Q: The target is a bacterial exonuclease, possibly one domain of it, with this sequence: MFTHVDSPLLEEISAVTDDSGRYYSTPTGKLPSVTTVTGFKKAKFFAKWRAKNPREAKRVTSRGNTFHKLIEDYLNNEFVLERDKGDVFPNILELFLQLKPELDKIDNIVALEVPLWSTSVGLAGRVDCIAEHDGTLSIIDFKGSTRSKRREDIENYFLQATAYALMWQDRTGNAIDRFKILISCEDGEVQVFEGRPIDYTEKLFNEIRDYQESMGLFG
The starting binder is a 67-residue helical miniprotein: MRRLPFSLQRLLRRAARGDPRALREIERLMRETIRAYRSGQITYRQFLRFQLLAARARRQAFRARRR

Backbone model:
């Protein structure tokens, strides 16, 4: 169903997640994850929320991991709905079915769950998908959510996508000038937030500087 | 692949060493390349390439100060 195209050759890196955060061992040293850096200002708030809401925190984490795995399998042509729907928890299947019309606009997949890094920006991460969506080559990120999101509350997702566009060009020489954040919400909403990395590069580099000043140098 | 003018190469090297004037100029140029792309003066690929070069210089300057 989905067409995968040959991607540029990319060097493998290893991801390590521990109690202190996520980082990557790269050929040029240890680099913090995009999500750690773009999220550091709110990290304490969310840690407190998780401590006060441990069951909901576990539910949301499991939902996210399971939903991402299902989307990955679908985009790899390894999940066949009529054959495999019985192997999926009903709530995850519902989120997937809601998002499926947007997923079906994906074509010419260049990367799916690929590690990226850039010594120049000082970041590493794992991009969900790089493909055409509705005919436009994009950085594509997938989210499950309890409630619909406001654009002003998810600017960190735009910074993350912008970081992936920079890392992609650093690693491959190829430019991507669009990102799309696809969100399936438990309240029944499906949201597509679009943007352009050029509109977020300045803010991204300011956040990276703020992170570096608040923490020590990473490798 | 197009090489950078010598004056820009020298600016990037000065910024990487932590020269405050070079760092301010690099940051000004990072903003100016947005305008240059929007006015058709450079391609999107050229815009991102400069962002990466400037970011590298800024990171090197930051690391040098920590020593």
């Amino acid at each position: 169903m989905f067409t995968h195209v040959d991607s540029p050759l990319l060097e493998e890196i290893s991801a390590v997640t521990d109690d202190s955060g996520r980082y990557y061992s790269t050929p040029t040293g240890k680099l913090p994850s995009v999500t750690t850096v773009t999220g550091f200002k709110k990290a304490k708030f969310f840690a407190k929320w998780r401590a006060k809401n441990p069951r909901e925190a576990k539910r949301v984490t499991s939902r996210g991991n399971t939903f991402h795995k299902l989307i990955e399998d679908y985009l790899n042509n390894e999940f066949v709905l009529e054959r495999d729907k019985g192997d999926v928890f009903p709530n995850i299947l519902e989120l997937f079915l809601q998002l499926k019309p947007e997923l079906d606009k994906i074509d010419n997949i260049v990367a799916l769950e690929v590690p990226l890094w850039s010594t120049s920006v000082g970041l590493a991460g794992r991009v969900d998908c790089i493909a055409e969506h509705d005919g436009t080559l994009s950085i594509i990120d997938f989210k499950g959510s309890t409630r619909s999101k406001r654009r002003e509350d998810i600017e960190n997702y735009f910074l993350q996508a912008t970081a992936y566009a920079l890392m992609w060009q650093d690693r491959t020489g190829n430019a991507i000038d669009r990102f799309k954040i696809l969100i399936s919400c438990e309240d029944g909403e499906v949201q597509v937030f679009e943007g352009r990395p050029i509109d977020y590069t300045e803010k991204l580099f300011n956040e990276i500087r703020d992170y570096q000043e608040s923490m020590g140098l990473f490798g | 692949m197009r090489r950078l003018p010598f004056s820009l190469q020298r600016l990037l090297r000065r910024a990487a060493r932590g020269d405050p004037r070079a760092l301010r100029e690099i940051e000004r140029l990072m903003r100016e390349t947005i305008r240059a792309y929007r006015s058709g003066q450079i391609t999107y690929r050229q815009f991102l390439r400069f962002q990466l070069l400037a970011a590298r210089a800024r990171r090197q300057a930051f690391r040098a100060r920590r020593r």
Where do the two meet?

A: The binder lays its second and third helices across the target. Helix 2 faces the target's I198, D199, E202 and F205. Helix 3 runs past L166, Q169 and D170, the loop from G173 to D177, and the stretch from S118 to G122, with its far end near Q212 and L217. The structures and the binding effects discussed here all come from computer models, and none is a laboratory result.

Q: Take R58F+R59D first, in helix 3. R58's side chain hydrogen-bonds to the backbone of the target's F205 but sits near the like-charged R209; R59 packs against the target's T119 and G122. How does the mutant fare?

A: Predicted affinity decreases sharply, and the reference stays as it is. The model no longer settles on a dependable pose, so there are no new contacts to read. Losing R58's hydrogen bond may contribute, but the pair can't be separated.

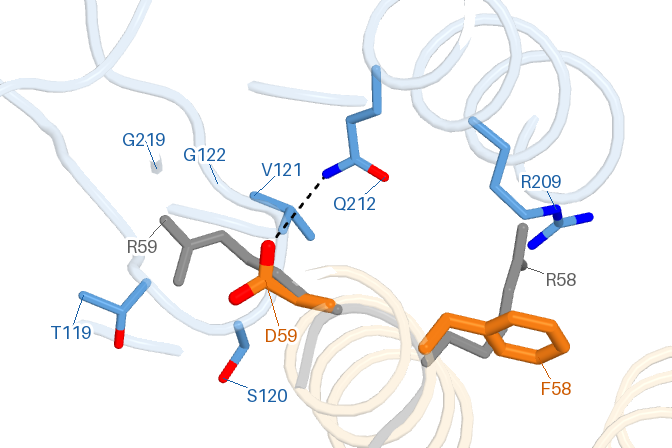
Binder swaps R58F and R59D, old side chains gray and new ones orange, near target residues (blue) including T119, G122 and R209. In every panel, a dashed line is a polar contact in that particular model; the discussion ignores those that don't recur across predictions.

Q: Next is A55I+R59F. In helix 3, A55 is a small residue against the target's F205, and R59 still lies along T119 and G122.

A: The modelled interface deteriorates badly, so the reference is kept. Again the pose is unreliable. Both new side chains are bulky and nonpolar, and one or both may fit poorly; the mutant doesn't say which.

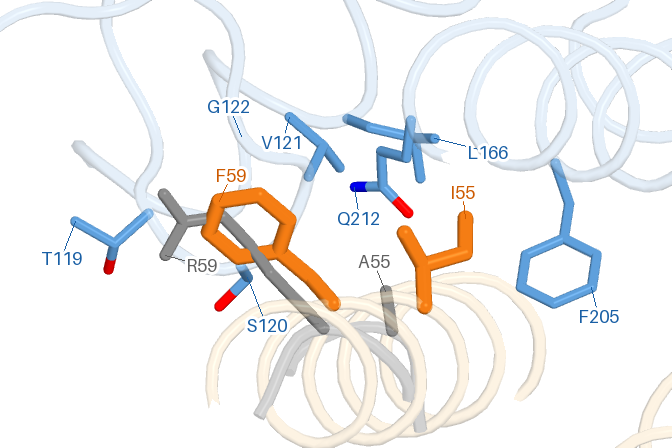
Binder swaps A55I and R59F near the target's F205, T119 and G122.

Q: Then a single swap, Q51L, in the middle of helix 3. Q51 only grazes the target's L166, T201 and F205.

A: Predicted affinity drops steeply, and the reference doesn't change. Yet L51 packs against all three of those residues. Elsewhere, R45's backbone loses its hydrogen bond to the target's Q169, and L52 loses its packing on L166. Perhaps a polar side chain suits this spot better, but the contacts alone don't settle it.

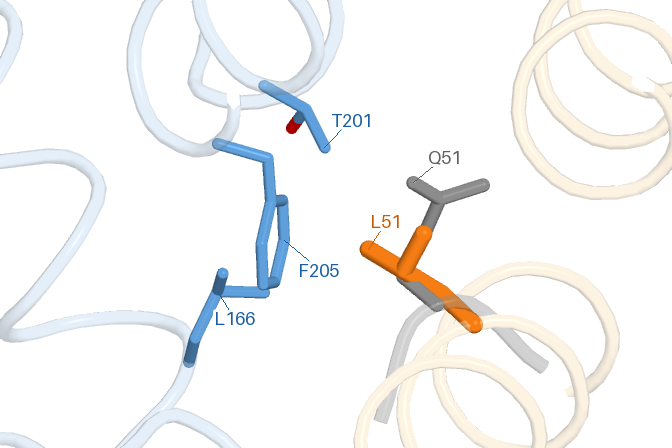
Binder swap Q51L beside the target's L166, T201 and F205.

Q: What about A55V+R56M? A55 rests on the target's F205, while R56 packs on S120 and shares a backbone-to-backbone hydrogen bond with it.

A: This mutant is also predicted to bind far more weakly, and it is not carried forward. No trustworthy pose emerges. Valine is larger than alanine and methionine lacks arginine's charge; either change could matter.

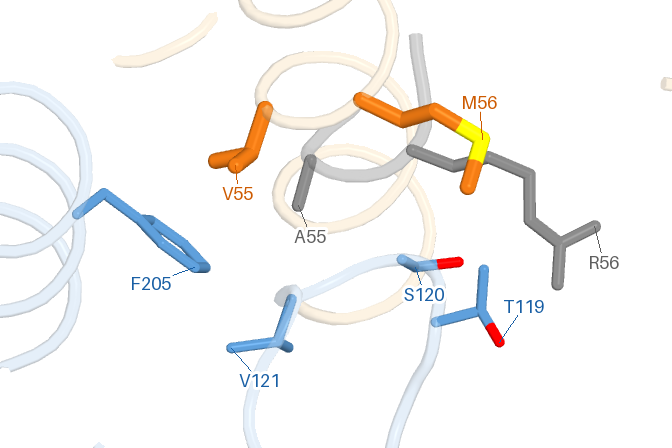
Binder swaps A55V and R56M near the target's S120 and F205.

Q: F47M+L48I changes two neighbors in helix 3. F47 packs on the target's I198 and T201, L48 on L166 and Q169.

A: The modelled interface deteriorates, though less drastically, and the reference stands. M47 keeps I198 but loses T201, which Q51 now packs against instead. I48 keeps both of its partners. The loss of an aromatic ring at 47 is a plausible cause, not an isolated one.

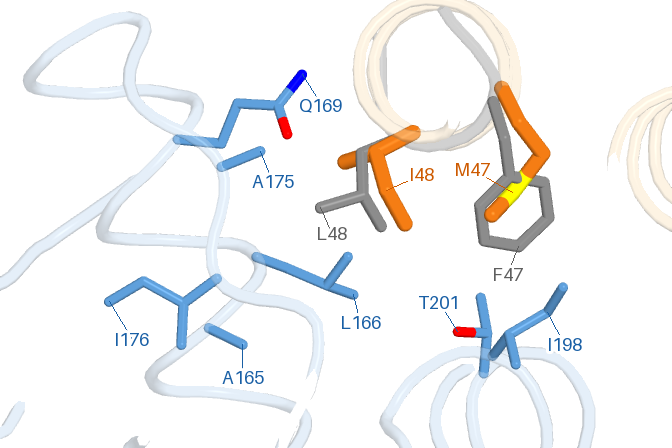
Binder swaps F47M and L48I near the target's L166, Q169, I198 and T201.

Q: Now R66A, near the end of helix 3, where R66 packs on the target's L217.

A: Predicted affinity is essentially unchanged, so the reference remains. A66 rests on the target's F218 instead. The arginine's length and charge seem to add little here.

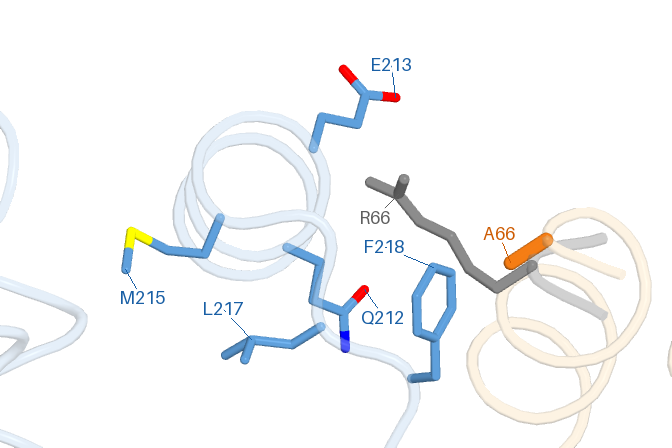
Binder swap R66A near the target's L217 and F218.

Q: And F62R, one turn earlier? F62 packs on the target's Q212 and L217.

A: Predicted affinity decreases, and the swap is dropped. R62 only brushes the same two residues. A charged side chain probably replaces the aromatic ring's nonpolar packing poorly.

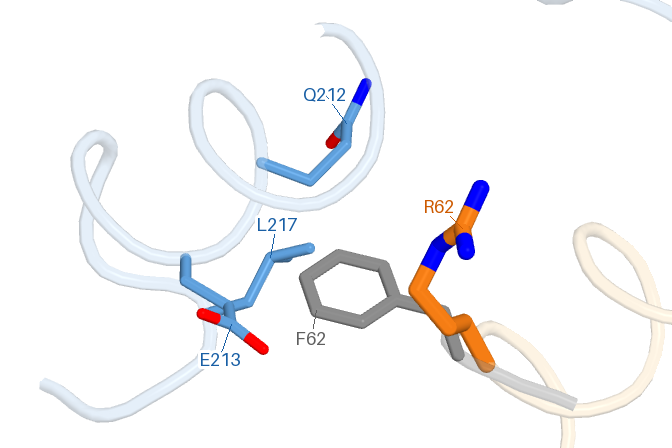
Binder swap F62R near the target's Q212 and L217.

Q: F47L+Q51A returns to the middle of helix 3: F47 against the target's I198 and T201, Q51 lightly touching L166, T201 and F205.

A: The modelled interface deteriorates severely, leaving the reference in place. The pose is not dependable. Both side chains become smaller, which may leave the contact underfilled, but their effects can't be split.

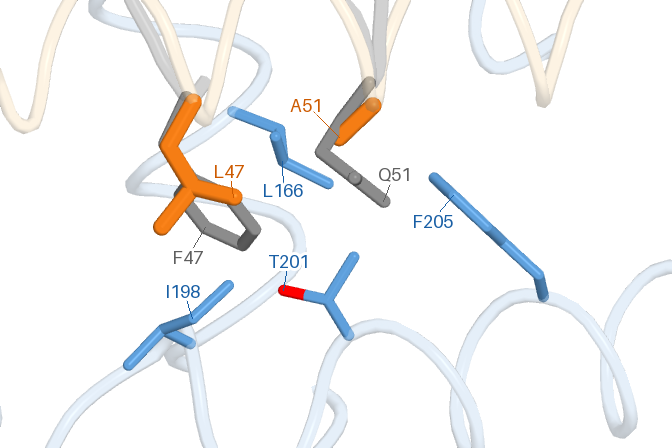
Binder swaps F47L and Q51A near the target's L166, I198, T201 and F205.

Q: R38Q+R63K touches two helices. R38, in helix 2, forms a salt bridge with the target's D199; R63, in helix 3, skims F218 and G219.

A: Predicted affinity holds level, and the reference is retained. Neither new side chain keeps a steady contact with the target. The salt bridge may be worth little in this model, though a compensating effect from R63K can't be excluded.

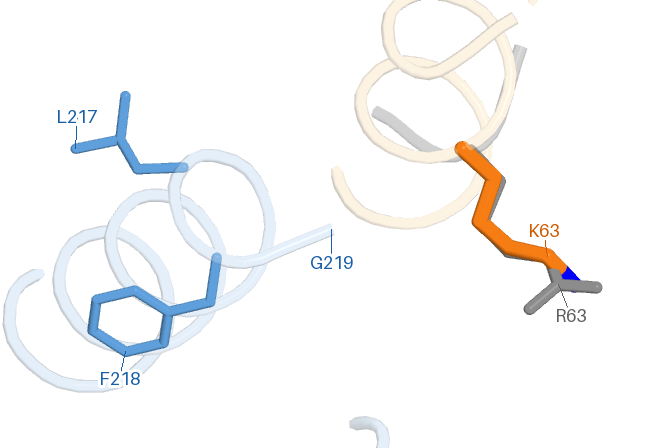
Binder swap R63K near the target's L217, F218 and G219.

Q: R59Q tries position 59 by itself. R59 packs on the target's T119 and G122.

A: Predicted affinity increases, and this mutant becomes the reference. Q59 packs on V121 and G122 and hydrogen-bonds to the target's Q212, even as R45's backbone loses its bond to Q169. A neutral, polar side chain likely suits this spot better than a charged one.

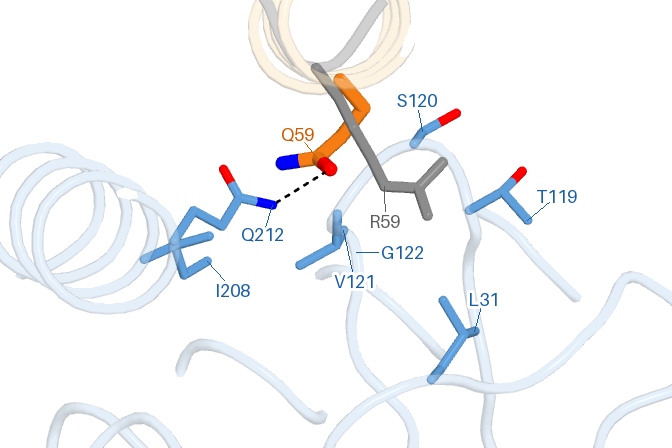
Binder swap R59Q near the target's V121, G122 and Q212.

Q: On that Q59 reference comes L48M+A55G. L48 now packs on the target's Q169 and A175, and A55 on F205.

A: The modelled interface improves again, and both swaps are carried forward. M48 packs on A165, L166 and Q169, while G55 just grazes S120 and F205. The backbones of R45 and L52 hydrogen-bond to Q169 and S120 respectively, though E27 loses a salt bridge with the target's R209. Methionine's flexible nonpolar chain may help, but the gain belongs to the pair.

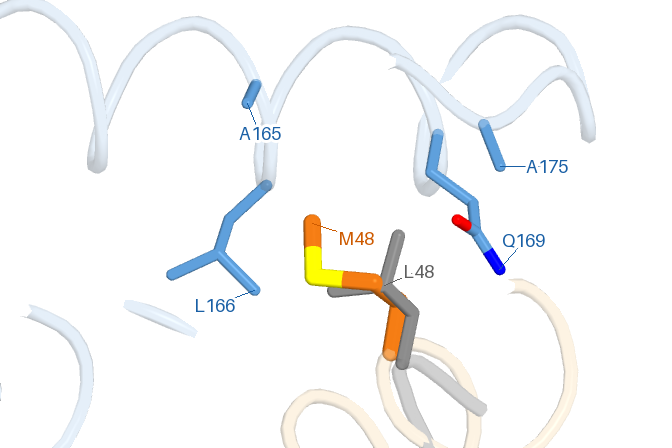
Binder swap L48M near the target's A165, L166, Q169 and A175.

Q: M30I is in helix 2, where M30 packs on the target's F205.

A: Predicted affinity falls sharply, so the reference keeps M30. I30 has no steady target contact, although Q51 gains a hydrogen bond to T201. Both side chains are nonpolar, so shape probably matters more than polarity.

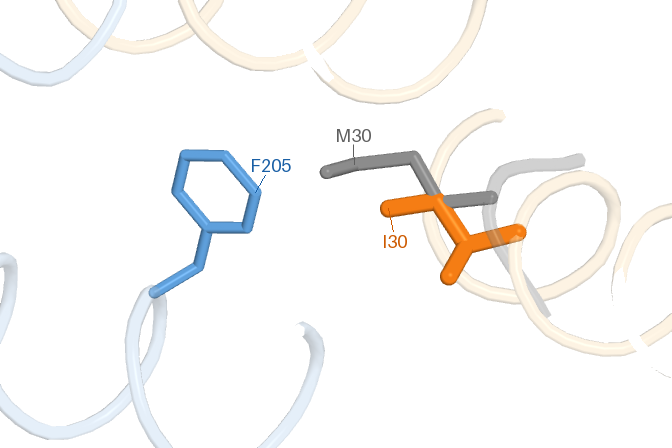
Binder swap M30I near the target's F205.

Q: R49Q, in helix 3, replaces an arginine that only grazes the target's Q169.

A: There is no meaningful shift in predicted affinity, and the reference is unchanged. Q49 grazes Q169 in the same way, so the charge seems to do little here.

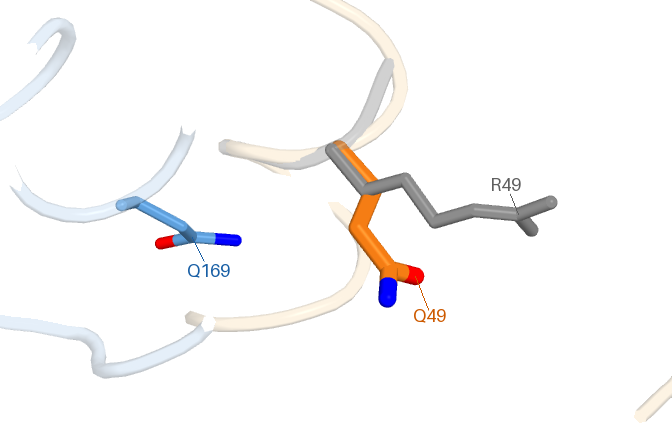
Binder swap R49Q near the target's Q169.

Q: I34E+R66I pairs the two helices. I34 packs on the target's I198 from helix 2; R66 lies loosely by M215 and G216.

A: The modelled interface deteriorates greatly, and the reference holds. No reliable pose forms. Glutamate brings negative charge to a nonpolar contact near the target's acidic D199 and E202, a likely problem, though R66I is not ruled out.

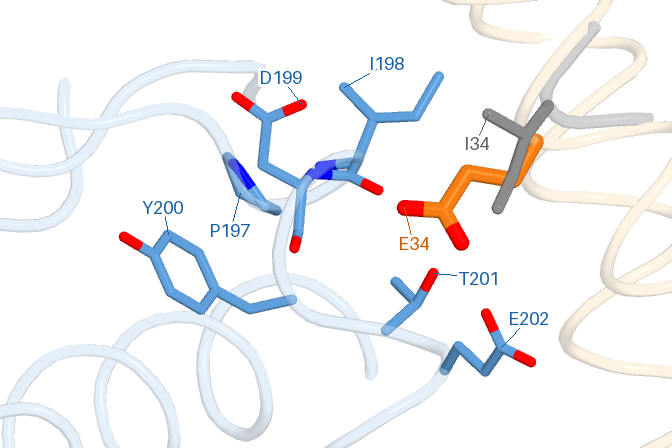
Binder swap I34E, laid onto the earlier design's pose, near the target's I198, D199 and E202.

Q: Last, Q51M+R65A. Q51 lightly touches the target's L166, T201 and F205; R65 has no steady contact.

A: Predicted affinity decreases sharply, and the reference survives. M51 packs on T201, and new contacts appear elsewhere: E27 with R209, F62 with F218, R66 with L217. These gains don't explain the loss.

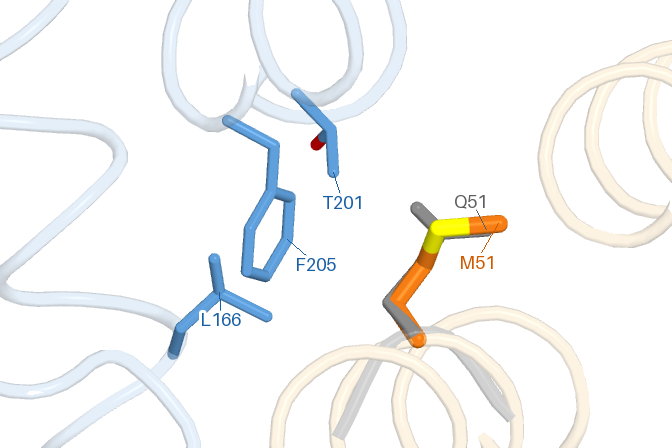
Binder swap Q51M near the target's L166, T201 and F205.

Q: Which design finishes best?

A: The one carrying R59Q, L48M and A55G, with predicted affinity far above the start: MRRLPFSLQRLLRRAARGDPRALREIERLMRETIRAYRSGQITYRQFMRFQLLAGRARQQAFRARRR

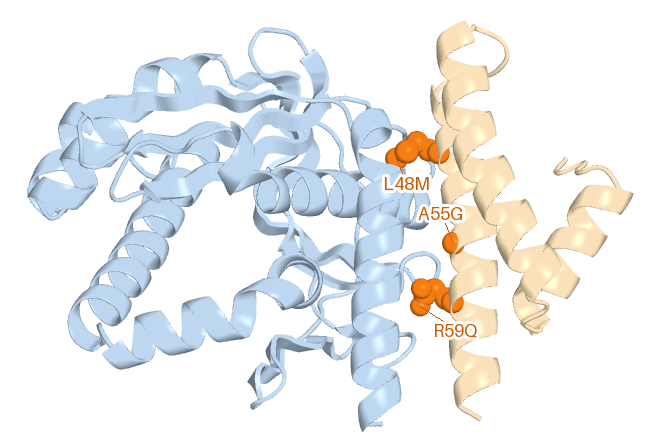
The whole final complex, target pale blue and binder pale orange, with the side chains that differ from the start as orange spheres.

Q: So what does this target want from a binder?

A: The predictions favor a nonpolar face on helix 2, with M30 on the target's F205 and I34 and Y37 on I198. M30 resists even a swap to isoleucine; a negative charge at 34 looks risky, but was only tried alongside another swap.

On helix 3, they favor an aromatic ring at 62, and probably at 47, where both replacements came in pairs. Position 48 takes a nonpolar side chain, with methionine in the best design. Position 51 favors glutamine: leucine alone fares badly, as do the pairs containing alanine or methionine. Position 55 appears to want something very small, since valine and isoleucine appear only in failing pairs and glycine in a successful one. At 59, neutral, polar glutamine beats arginine, while aspartate and phenylalanine fare badly in pairs.

Y44, R45 and L52 also carry contacts, but remain untested. The arginines at 49 and 66 look replaceable, as R38 may be, so the predictions give little reason to rely on charge there.